# Substitutions in a nanobody against a bacterial cytoplasmic protein

The target, a bacterial cytoplasmic protein (possibly one domain of it): MNKIAFFAFKEEPMCFIHVLLNALDAAEKGLEVKVVLEGASTKLIPELFSEKSVLYNLFQKCLEKNLIAGVCKACAQKMGTLEVAKEKGLEILEDMYGHAGMANFIKKGYTIITL

The starting nanobody, numbered sequentially along its chain: QVQLQESGGGLVQAGGSLRLSCAASGNGIELGPVGWYRQAPGKERELVASINRKGFTYYADSVKGRFTISRDNAKNTVYLQMNSLKPEDTAVYYCAARVYYRDSSGYYDYDASDYWGQGTQVTVSS

Here is the predicted structure of the unmutated complex.
Amino acid sequence: MNKIAFFAFKEEPMCFIHVLLNALDAAEKGLEVKVVLEGASTKLIPELFSEKSVLYNLFQKCLEKNLIAGVCKACAQKMGTLEVAKEKGLEILEDMYGHAGMANFIKKGYTIITL
Amino acid sequence: QVQLQESGGGLVQAGGSLRLSCAASGNGIELGPVGWYRQAPGKERELVASINRKGFTYYADSVKGRFTISRDNAKNTVYLQMNSLKPEDTAVYYCAARVYYRDSSGYYDYDASDYWGQGTQVTVSS
């Protein structure tokens, strides 16, 4: 088993930074890694593109490595960040009743880790 | 059944140019994000350039200003224009893409795993 999908739900930058760190570390060690922003973590979307944020550089590295699978449509809409997500080119996921589902990853052998 | 096919590799002198193509085949599919990766002998595979459905691009520092990625969604094809090639660009180049589906009811889905091409060799002689 060498596929991991991180589903990030929490809005706290201290929690989210560890999602990014673990994703980068796992990818560097040869795992196939994807990150999905869901729930309250979709509040962070504008901050992730701000050079002033402690999250910025790690997020850019994740984008450069193609680790960001996308963001939950309904969650980002609820948090008021969907239009920023679209403008910045993030993939918008809506396969589970307008939300980002885990099933497509499970069917492909990903281990799901929620943070 | 989705397949990706790279083409356009070959032998070129340093300073020269090549254009790689990555064509996707399959009924009812749409290309999502696409990345070009390369792997030289004895090295880890690295992402060289990527482009998403809205045209947002990323380039590795080693290729910025020399390589340009583009996409033609009508043809389900992505291109990598490689200019000012250097011997260190020698590698097998792979495309990888996420694939989206829509059924007759407009239902949206996607494959969580990327699809990979078989690779095309690029060799840059000094």

Nothing here was measured in a lab: both the structures and the binding effects are computed predictions.

## Tyr58Phe + Tyr110Pro

In the nanobody's CDR2, Tyr58 rested on target Leu63 and Glu64. In CDR3, Tyr110 lay against target Leu93, Asp95 and Phe105, and its backbone hydrogen-bonded to Asn104.

Given Tyr58Phe + Tyr110Pro, the model expected greatly diminished binding. It could not place the mutant reliably. Losing a large ring and constraining the backbone at 110 may have been responsible, though the substitutions were not separated.

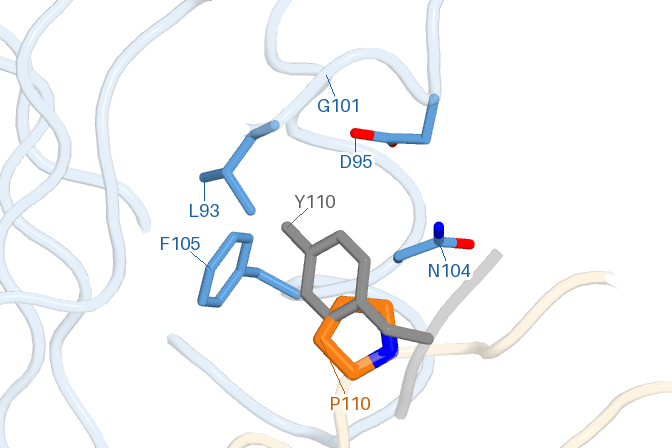
Tyr110Pro, with the old side chain gray, the new one orange, and target residues including Leu93, Asp95 and Phe105 blue. These views use one predicted model apiece and draw its polar contacts as dashes; only those that persist from model to model count as bonds in the text.

## Tyr108Phe + Asp109Val

In CDR3, Tyr108 grazed target Glu94 and Asp95. Its neighbor Asp109 hydrogen-bonded to target Asn104 but sat near the like-charged Asp95.

With Tyr108Phe + Asp109Val, predicted binding came out weaker than for the starting design. Neither new residue held a contact, and the nanobody shifted, moving its Tyr110 from target Asp95, Asn104 and Phe105 toward Ala69 and Glu91. The original polar groups may have helped position the loop.

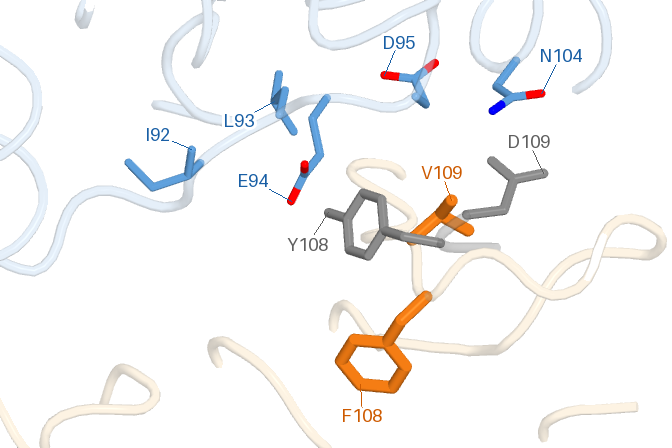
Tyr108Phe + Asp109Val near target Glu94, Asp95 and Asn104.

## Arg53His + Tyr110Lys

Arg53 in CDR2 only brushed target Glu91, while the nanobody's Tyr110 covered target Leu93, Asp95 and Phe105.

Swapped into the starting design, Arg53His + Tyr110Lys severely impaired modelled binding. No dependable pose emerged. A charged lysine was plausibly a poor substitute for a ring lying against leucine and phenylalanine.

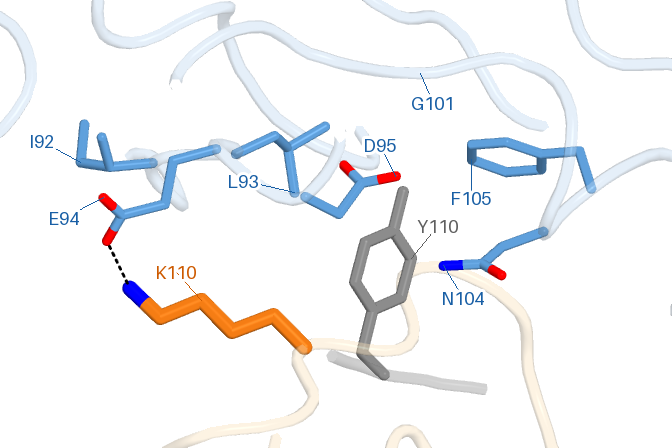
Tyr110Lys near target Leu93, Asp95 and Phe105.

## Tyr58Asn + Ala112Pro

The nanobody's Tyr58 leaned on target Leu63 and Glu64, and Ala112 in CDR3 nestled against target Asn104, Phe105 and Lys108.

Given Tyr58Asn + Ala112Pro, the model expected improved binding, making this the best design so far. Asn58 lightly touched target Lys88 and Gly89. Pro112 met the target's Phe105 and its own Tyr110, and made a backbone hydrogen bond to target Lys34. Nanobody Arg98 also gained contacts with target Lys34 and Asn66. Proline may have stiffened the loop against the aromatic rings, but either substitution could have contributed. Both were carried forward.

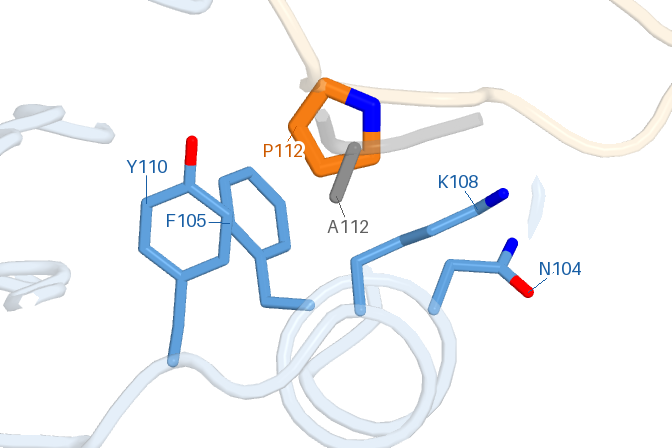
Ala112Pro among target Asn104, Phe105, Lys108 and Tyr110.

## Tyr110Ser + Ser113Tyr

The nanobody's Tyr110 now lay on target Leu93 and Phe105 and hydrogen-bonded to the Ala69 backbone. Ser113, also in CDR3, skimmed target Lys108 and Tyr110.

With Tyr110Ser + Ser113Tyr, computed binding came out far weaker than for the best design so far, and the pose was uncertain. Serine probably left the hydrophobic patch uncovered, and the added bulk at 113 may have been hard to accommodate.

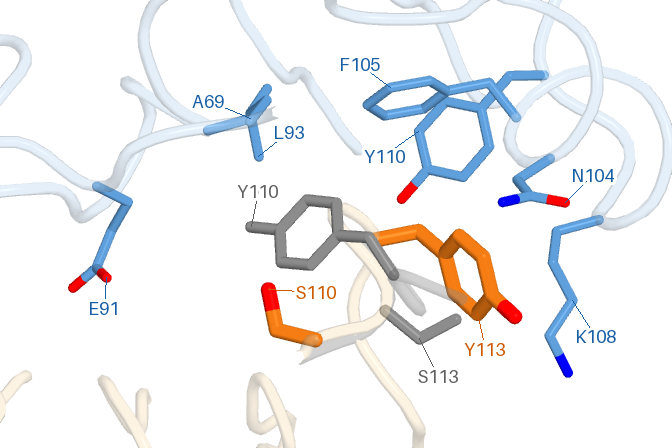
Tyr110Ser + Ser113Tyr with target Leu93, Phe105, Lys108 and Tyr110.

## Phe56Tyr + Asp111Trp

Phe56 in CDR2 rested against target Lys86 and Glu87, and Asp111 in CDR3 formed a salt bridge with target Lys108.

Introduced into the best design so far, Phe56Tyr + Asp111Trp sharply impaired predicted binding. There was no reliable complex to inspect. Trading a salt bridge for a bulky neutral ring seemed a likelier cause than adding a hydroxyl at 56.

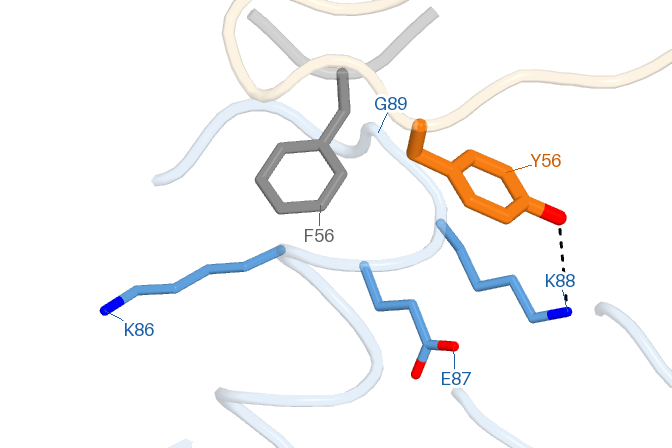
Phe56Tyr beside target Lys86, Glu87, Lys88 and Gly89.

## Lys54Glu + Ser113Asp

Lys54 in CDR2 had no lasting contact with the target, and nanobody Ser113 only just reached target Lys108 and Tyr110.

Given Lys54Glu + Ser113Asp, the model expected stronger binding, and both substitutions were kept. Glu54 settled against target Lys86. Asp113 formed a salt bridge with target Lys3, touched Lys108 and hydrogen-bonded to the target's Tyr110. Acidic side chains likely suited these lysine-bearing surfaces, enough to offset placing Asp113 near target Glu32.

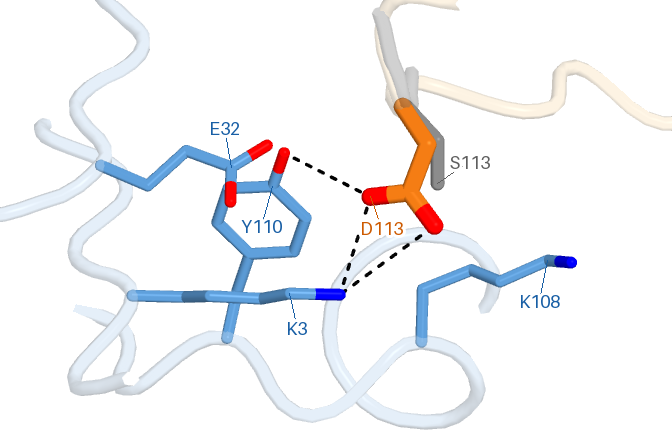
Ser113Asp among target Lys3, Glu32, Lys108 and Tyr110.

## Tyr100Val + Tyr108Lys

In CDR3, Tyr100 lay against target Glu91 and hydrogen-bonded to it, while Tyr108 made glancing contact with target Asp95.

With Tyr100Val + Tyr108Lys, predicted binding came out weaker than for the best design so far. Val100 lost hold of target Glu91, and the new lysine still only grazed Asp95. CDR2 also lost hydrogen bonds to the target backbone at Lys88 and Leu90. Valine presumably lacked the reach and polar tip to replace tyrosine.

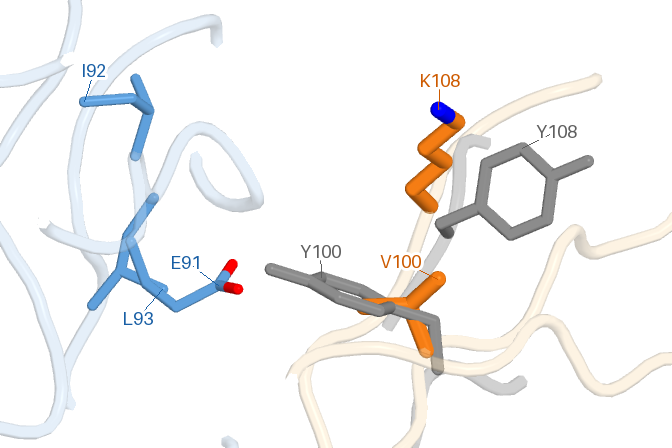
Tyr100Val + Tyr108Lys with target Glu91, Ile92 and Leu93.

## Tyr101Arg + Asp113Ser

Tyr101 in CDR3 had no regular partner, whereas the recently added Asp113 engaged target Lys3, Lys108 and Tyr110.

Swapped into the best design so far, Tyr101Arg + Asp113Ser impaired modelled binding. Ser113 gave up the salt bridge and hydrogen bond, and Arg101 brought positive charge near target Lys108. Both probably worsened the charge match.

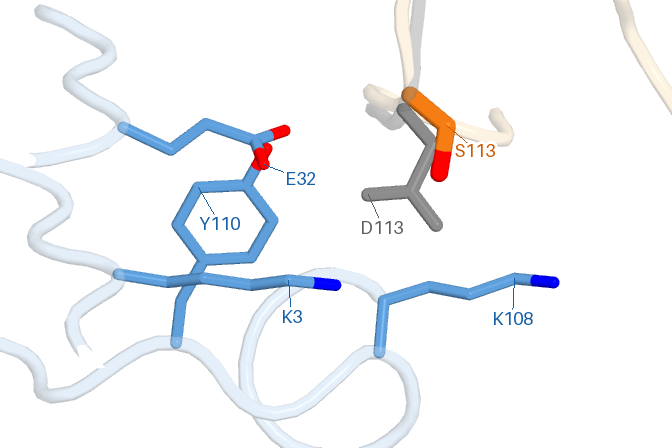
Asp113Ser with target Lys3, Glu32, Lys108 and Tyr110.

## Asn52Met + Asp111Trp

Asn52 in CDR2 sat on target Gly89 and hydrogen-bonded to the backbone at Lys86 and Leu90. Nanobody Asp111 was paired with target Lys108.

Given Asn52Met + Asp111Trp, the model expected much poorer binding and found no convincing pose. Methionine cannot reproduce the amide's hydrogen bonding, but Asp111Trp had now appeared in two steep declines, so the loss could not be pinned on position 52.

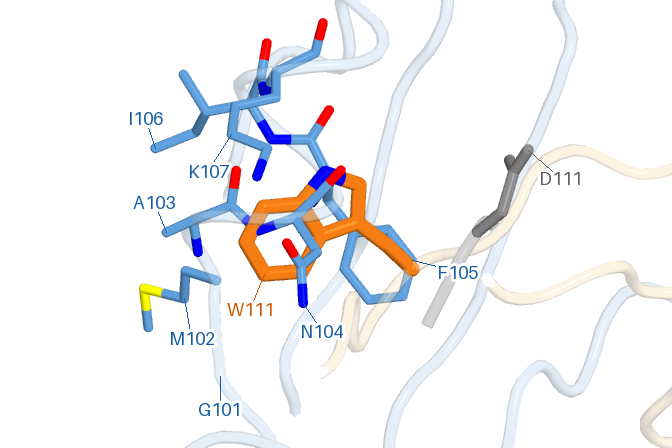
Asp111Trp laid onto the earlier design's pose, near target residues Gly101 through Lys107.

## Thr57Ala + Tyr110Phe

Thr57 in CDR2 made no consistent contact. The nanobody's Tyr110 covered target Leu93 and Phe105 and hydrogen-bonded to the Ala69 backbone.

With Thr57Ala + Tyr110Phe, predicted binding came out stronger, and this mutant became the best design so far. Phe110 lost the hydrogen bond but lay against target Leu93, Asp95 and Phe105, while nanobody Arg98 gained a hydrogen bond to target Asn66. The ring apparently mattered more than its hydroxyl, although Ala57 may have helped indirectly.

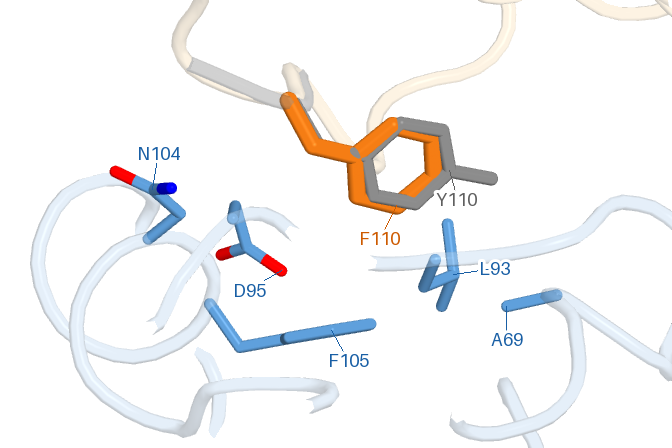
Tyr110Phe with target Ala69, Leu93, Asp95 and Phe105.

## Tyr101Gln + Asp111Gly

The nanobody's Tyr101 still lacked a steady partner, and its Asp111 still bridged to target Lys108.

Placed in the best design so far, Tyr101Gln + Asp111Gly greatly reduced computed binding. Neither new residue engaged the target. Because glycine adds no bulk, the setbacks involving position 111 were more simply explained by loss of the aspartate than by crowding alone.

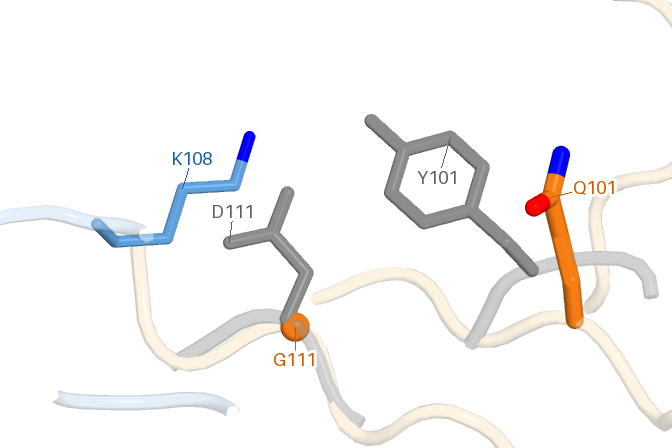
Tyr101Gln + Asp111Gly with target Lys108.

## Asp114Gly + Tyr115His

At the end of CDR3, Asp114 formed a salt bridge with target Lys34 and a hydrogen bond with Asn66. Nanobody Tyr115 brushed target Lys108.

Given Asp114Gly + Tyr115His, the model expected diminished binding. Both positions lost contact, and nanobody Arg53 and Arg98 also shed hydrogen bonds to the target. Asp114 may have served as an anchor that steadied other contacts.

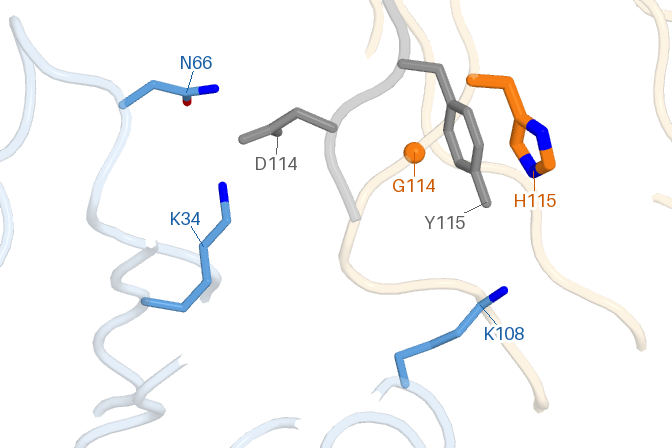
Asp114Gly + Tyr115His with target Lys34, Asn66 and Lys108.

## Pro33Asn + Asp114Gln

Pro33 in CDR1 rested on target Glu91, and nanobody Asp114 held target Lys34 and Asn66.

With Pro33Asn + Asp114Gln, modelled binding came out weaker than for the best design so far. Asn33 added hydrogen bonds to target Gly89 and Glu91, though nanobody Arg53 lost its own to Glu91. Gln114 kept the bond to target Asn66 but not the salt bridge. The missing charge may have outweighed the new contacts.

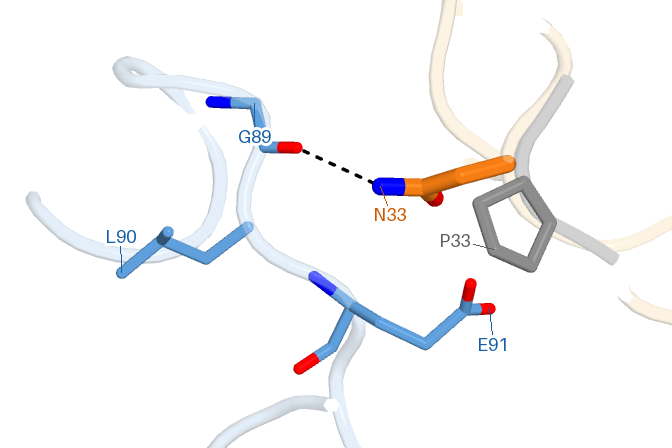
Pro33Asn beside target Gly89, Leu90 and Glu91.

## Phe56Tyr + Tyr107Phe

Nanobody Phe56 lay along target Lys86 and Glu87. Tyr107 in CDR3 touched target Asp95 and hydrogen-bonded to its backbone.

Swapped into the best design so far, Phe56Tyr + Tyr107Phe left predicted binding about the same, and the pair was not adopted. Tyr56 kept the same partners, while Phe107 let go of the target. This suggested that the Tyr107 contact was dispensable, and that Asp111Trp had driven the earlier decline alongside Phe56Tyr.

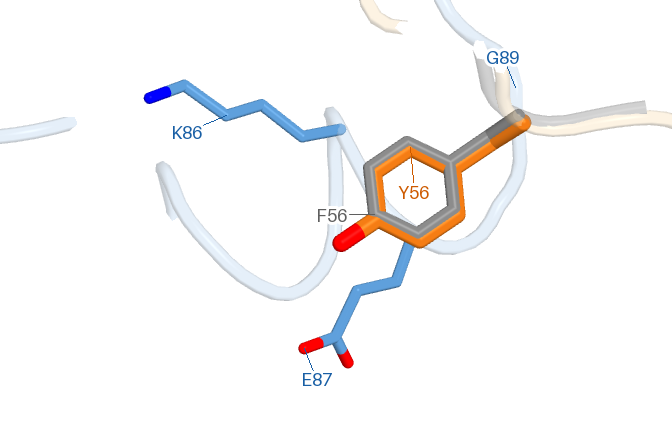
Phe56Tyr with target Lys86, Glu87 and Gly89.

## Arg53Asp + Asp111Tyr

By now, nanobody Arg53 formed salt bridges with target Glu91 and Glu94, plus a backbone hydrogen bond to Glu91. Nanobody Asp111 remained paired with target Lys108.

Given Arg53Asp + Asp111Tyr, the model expected far weaker binding, with no trustworthy pose. Charge was the likely problem: one substitution put an acid where the target was already acidic, and the other removed the acid facing a lysine.

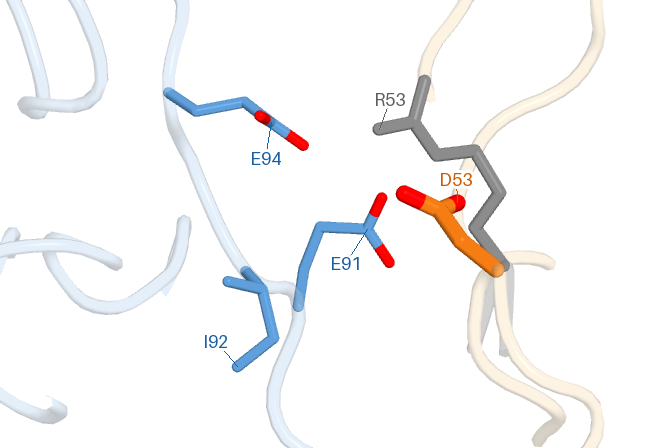
Arg53Asp laid onto the earlier design's pose, near target Glu91, Ile92 and Glu94.

## Asp109Glu + Pro112Gly

Nanobody Asp109 only skimmed target Asn104 and Lys107, while Pro112 fitted against target Asn104, Phe105, Lys108 and Tyr110.

With Asp109Glu + Pro112Gly, computed binding came out much weaker than for the best design so far. Glu109 gained a salt bridge to target Lys107, but Gly112 offered only a backbone hydrogen bond to target Tyr110. Losing proline's packing and rigidity probably cost more than the bridge returned.

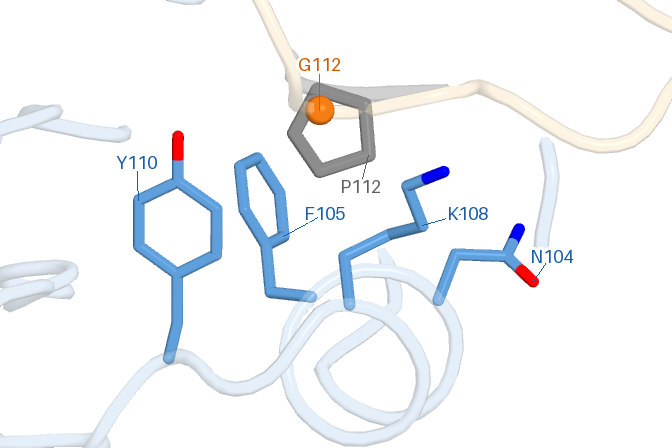
Pro112Gly among target Asn104, Phe105, Lys108 and Tyr110.

## Asn58Asp + Asp109Thr

The nanobody's Asn58 hydrogen-bonded to the backbone of target Lys88, and its Asp109 lightly touched target Asn104 and Lys107.

Introduced into the best design so far, Asn58Asp + Asp109Thr severely impaired predicted binding. Asp58 lost contact, Thr109 grazed target Asn104, and nanobody Arg53 and Arg98 lost hydrogen bonds. Aspartate's inability to donate a hydrogen bond to a backbone carbonyl may have contributed, though the contacts did not fully explain so large a drop.

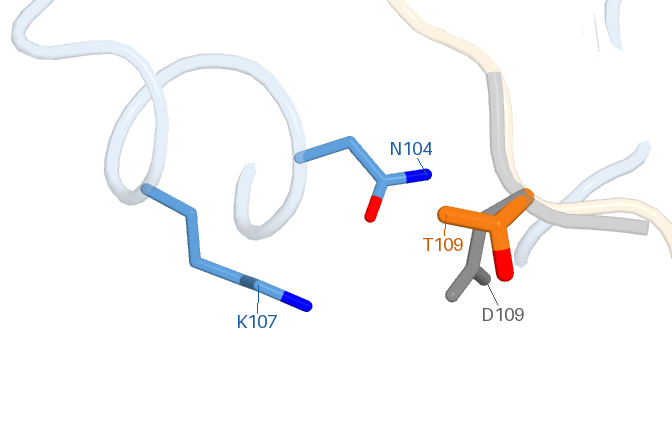
Asp109Thr near target Asn104 and Lys107.

## What this target wants from a binder

The best design overall carried Lys54Glu + Thr57Ala + Tyr58Asn + Tyr110Phe + Ala112Pro + Ser113Asp. It had a confidently modelled interface and was predicted to bind far better than the starting nanobody.

Its sequence: QVQLQESGGGLVQAGGSLRLSCAASGNGIELGPVGWYRQAPGKERELVASINREGFANYADSVKGRFTISRDNAKNTVYLQMNSLKPEDTAVYYCAARVYYRDSSGYYDFDPDDYWGQGTQVTVSS

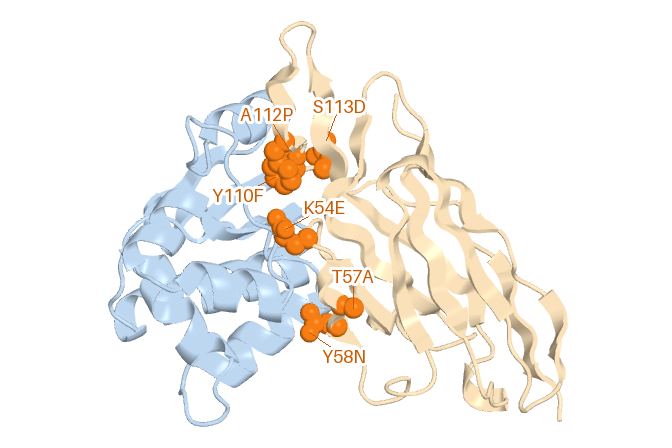
The whole final complex, with the target pale blue, the nanobody pale orange, and side chains that differ from the start as orange spheres.

Substitutions always came in pairs, so preferences at single positions are inferences. The predictions favor a hydrophobic center in CDR3: an aromatic ring at nanobody position 110 over target Leu93 and Phe105, and proline at 112 against target Phe105 and Tyr110. Around it, they favor aspartates at 111, 113 and 114, facing target Lys108, Lys3 and Lys34 respectively.

Along target residues 86 to 94, the favored charge follows the local surface, with nanobody Glu54 beside target Lys86 and nanobody Arg53 beside target Glu91 and Glu94. The predictions also favor nanobody asparagines at 52 and 58 to hydrogen-bond with the target backbone, and tyrosine at 100 to reach target Glu91. Either phenylalanine or tyrosine appears acceptable at 56.

They argue against removing the nanobody's ring at 110, replacing the aspartates at 111, 113 or 114, putting glycine at 112, or adding acids at 53 or 58. A new hydrogen bond or salt bridge elsewhere did not rescue predicted binding when one of these central contacts was given up.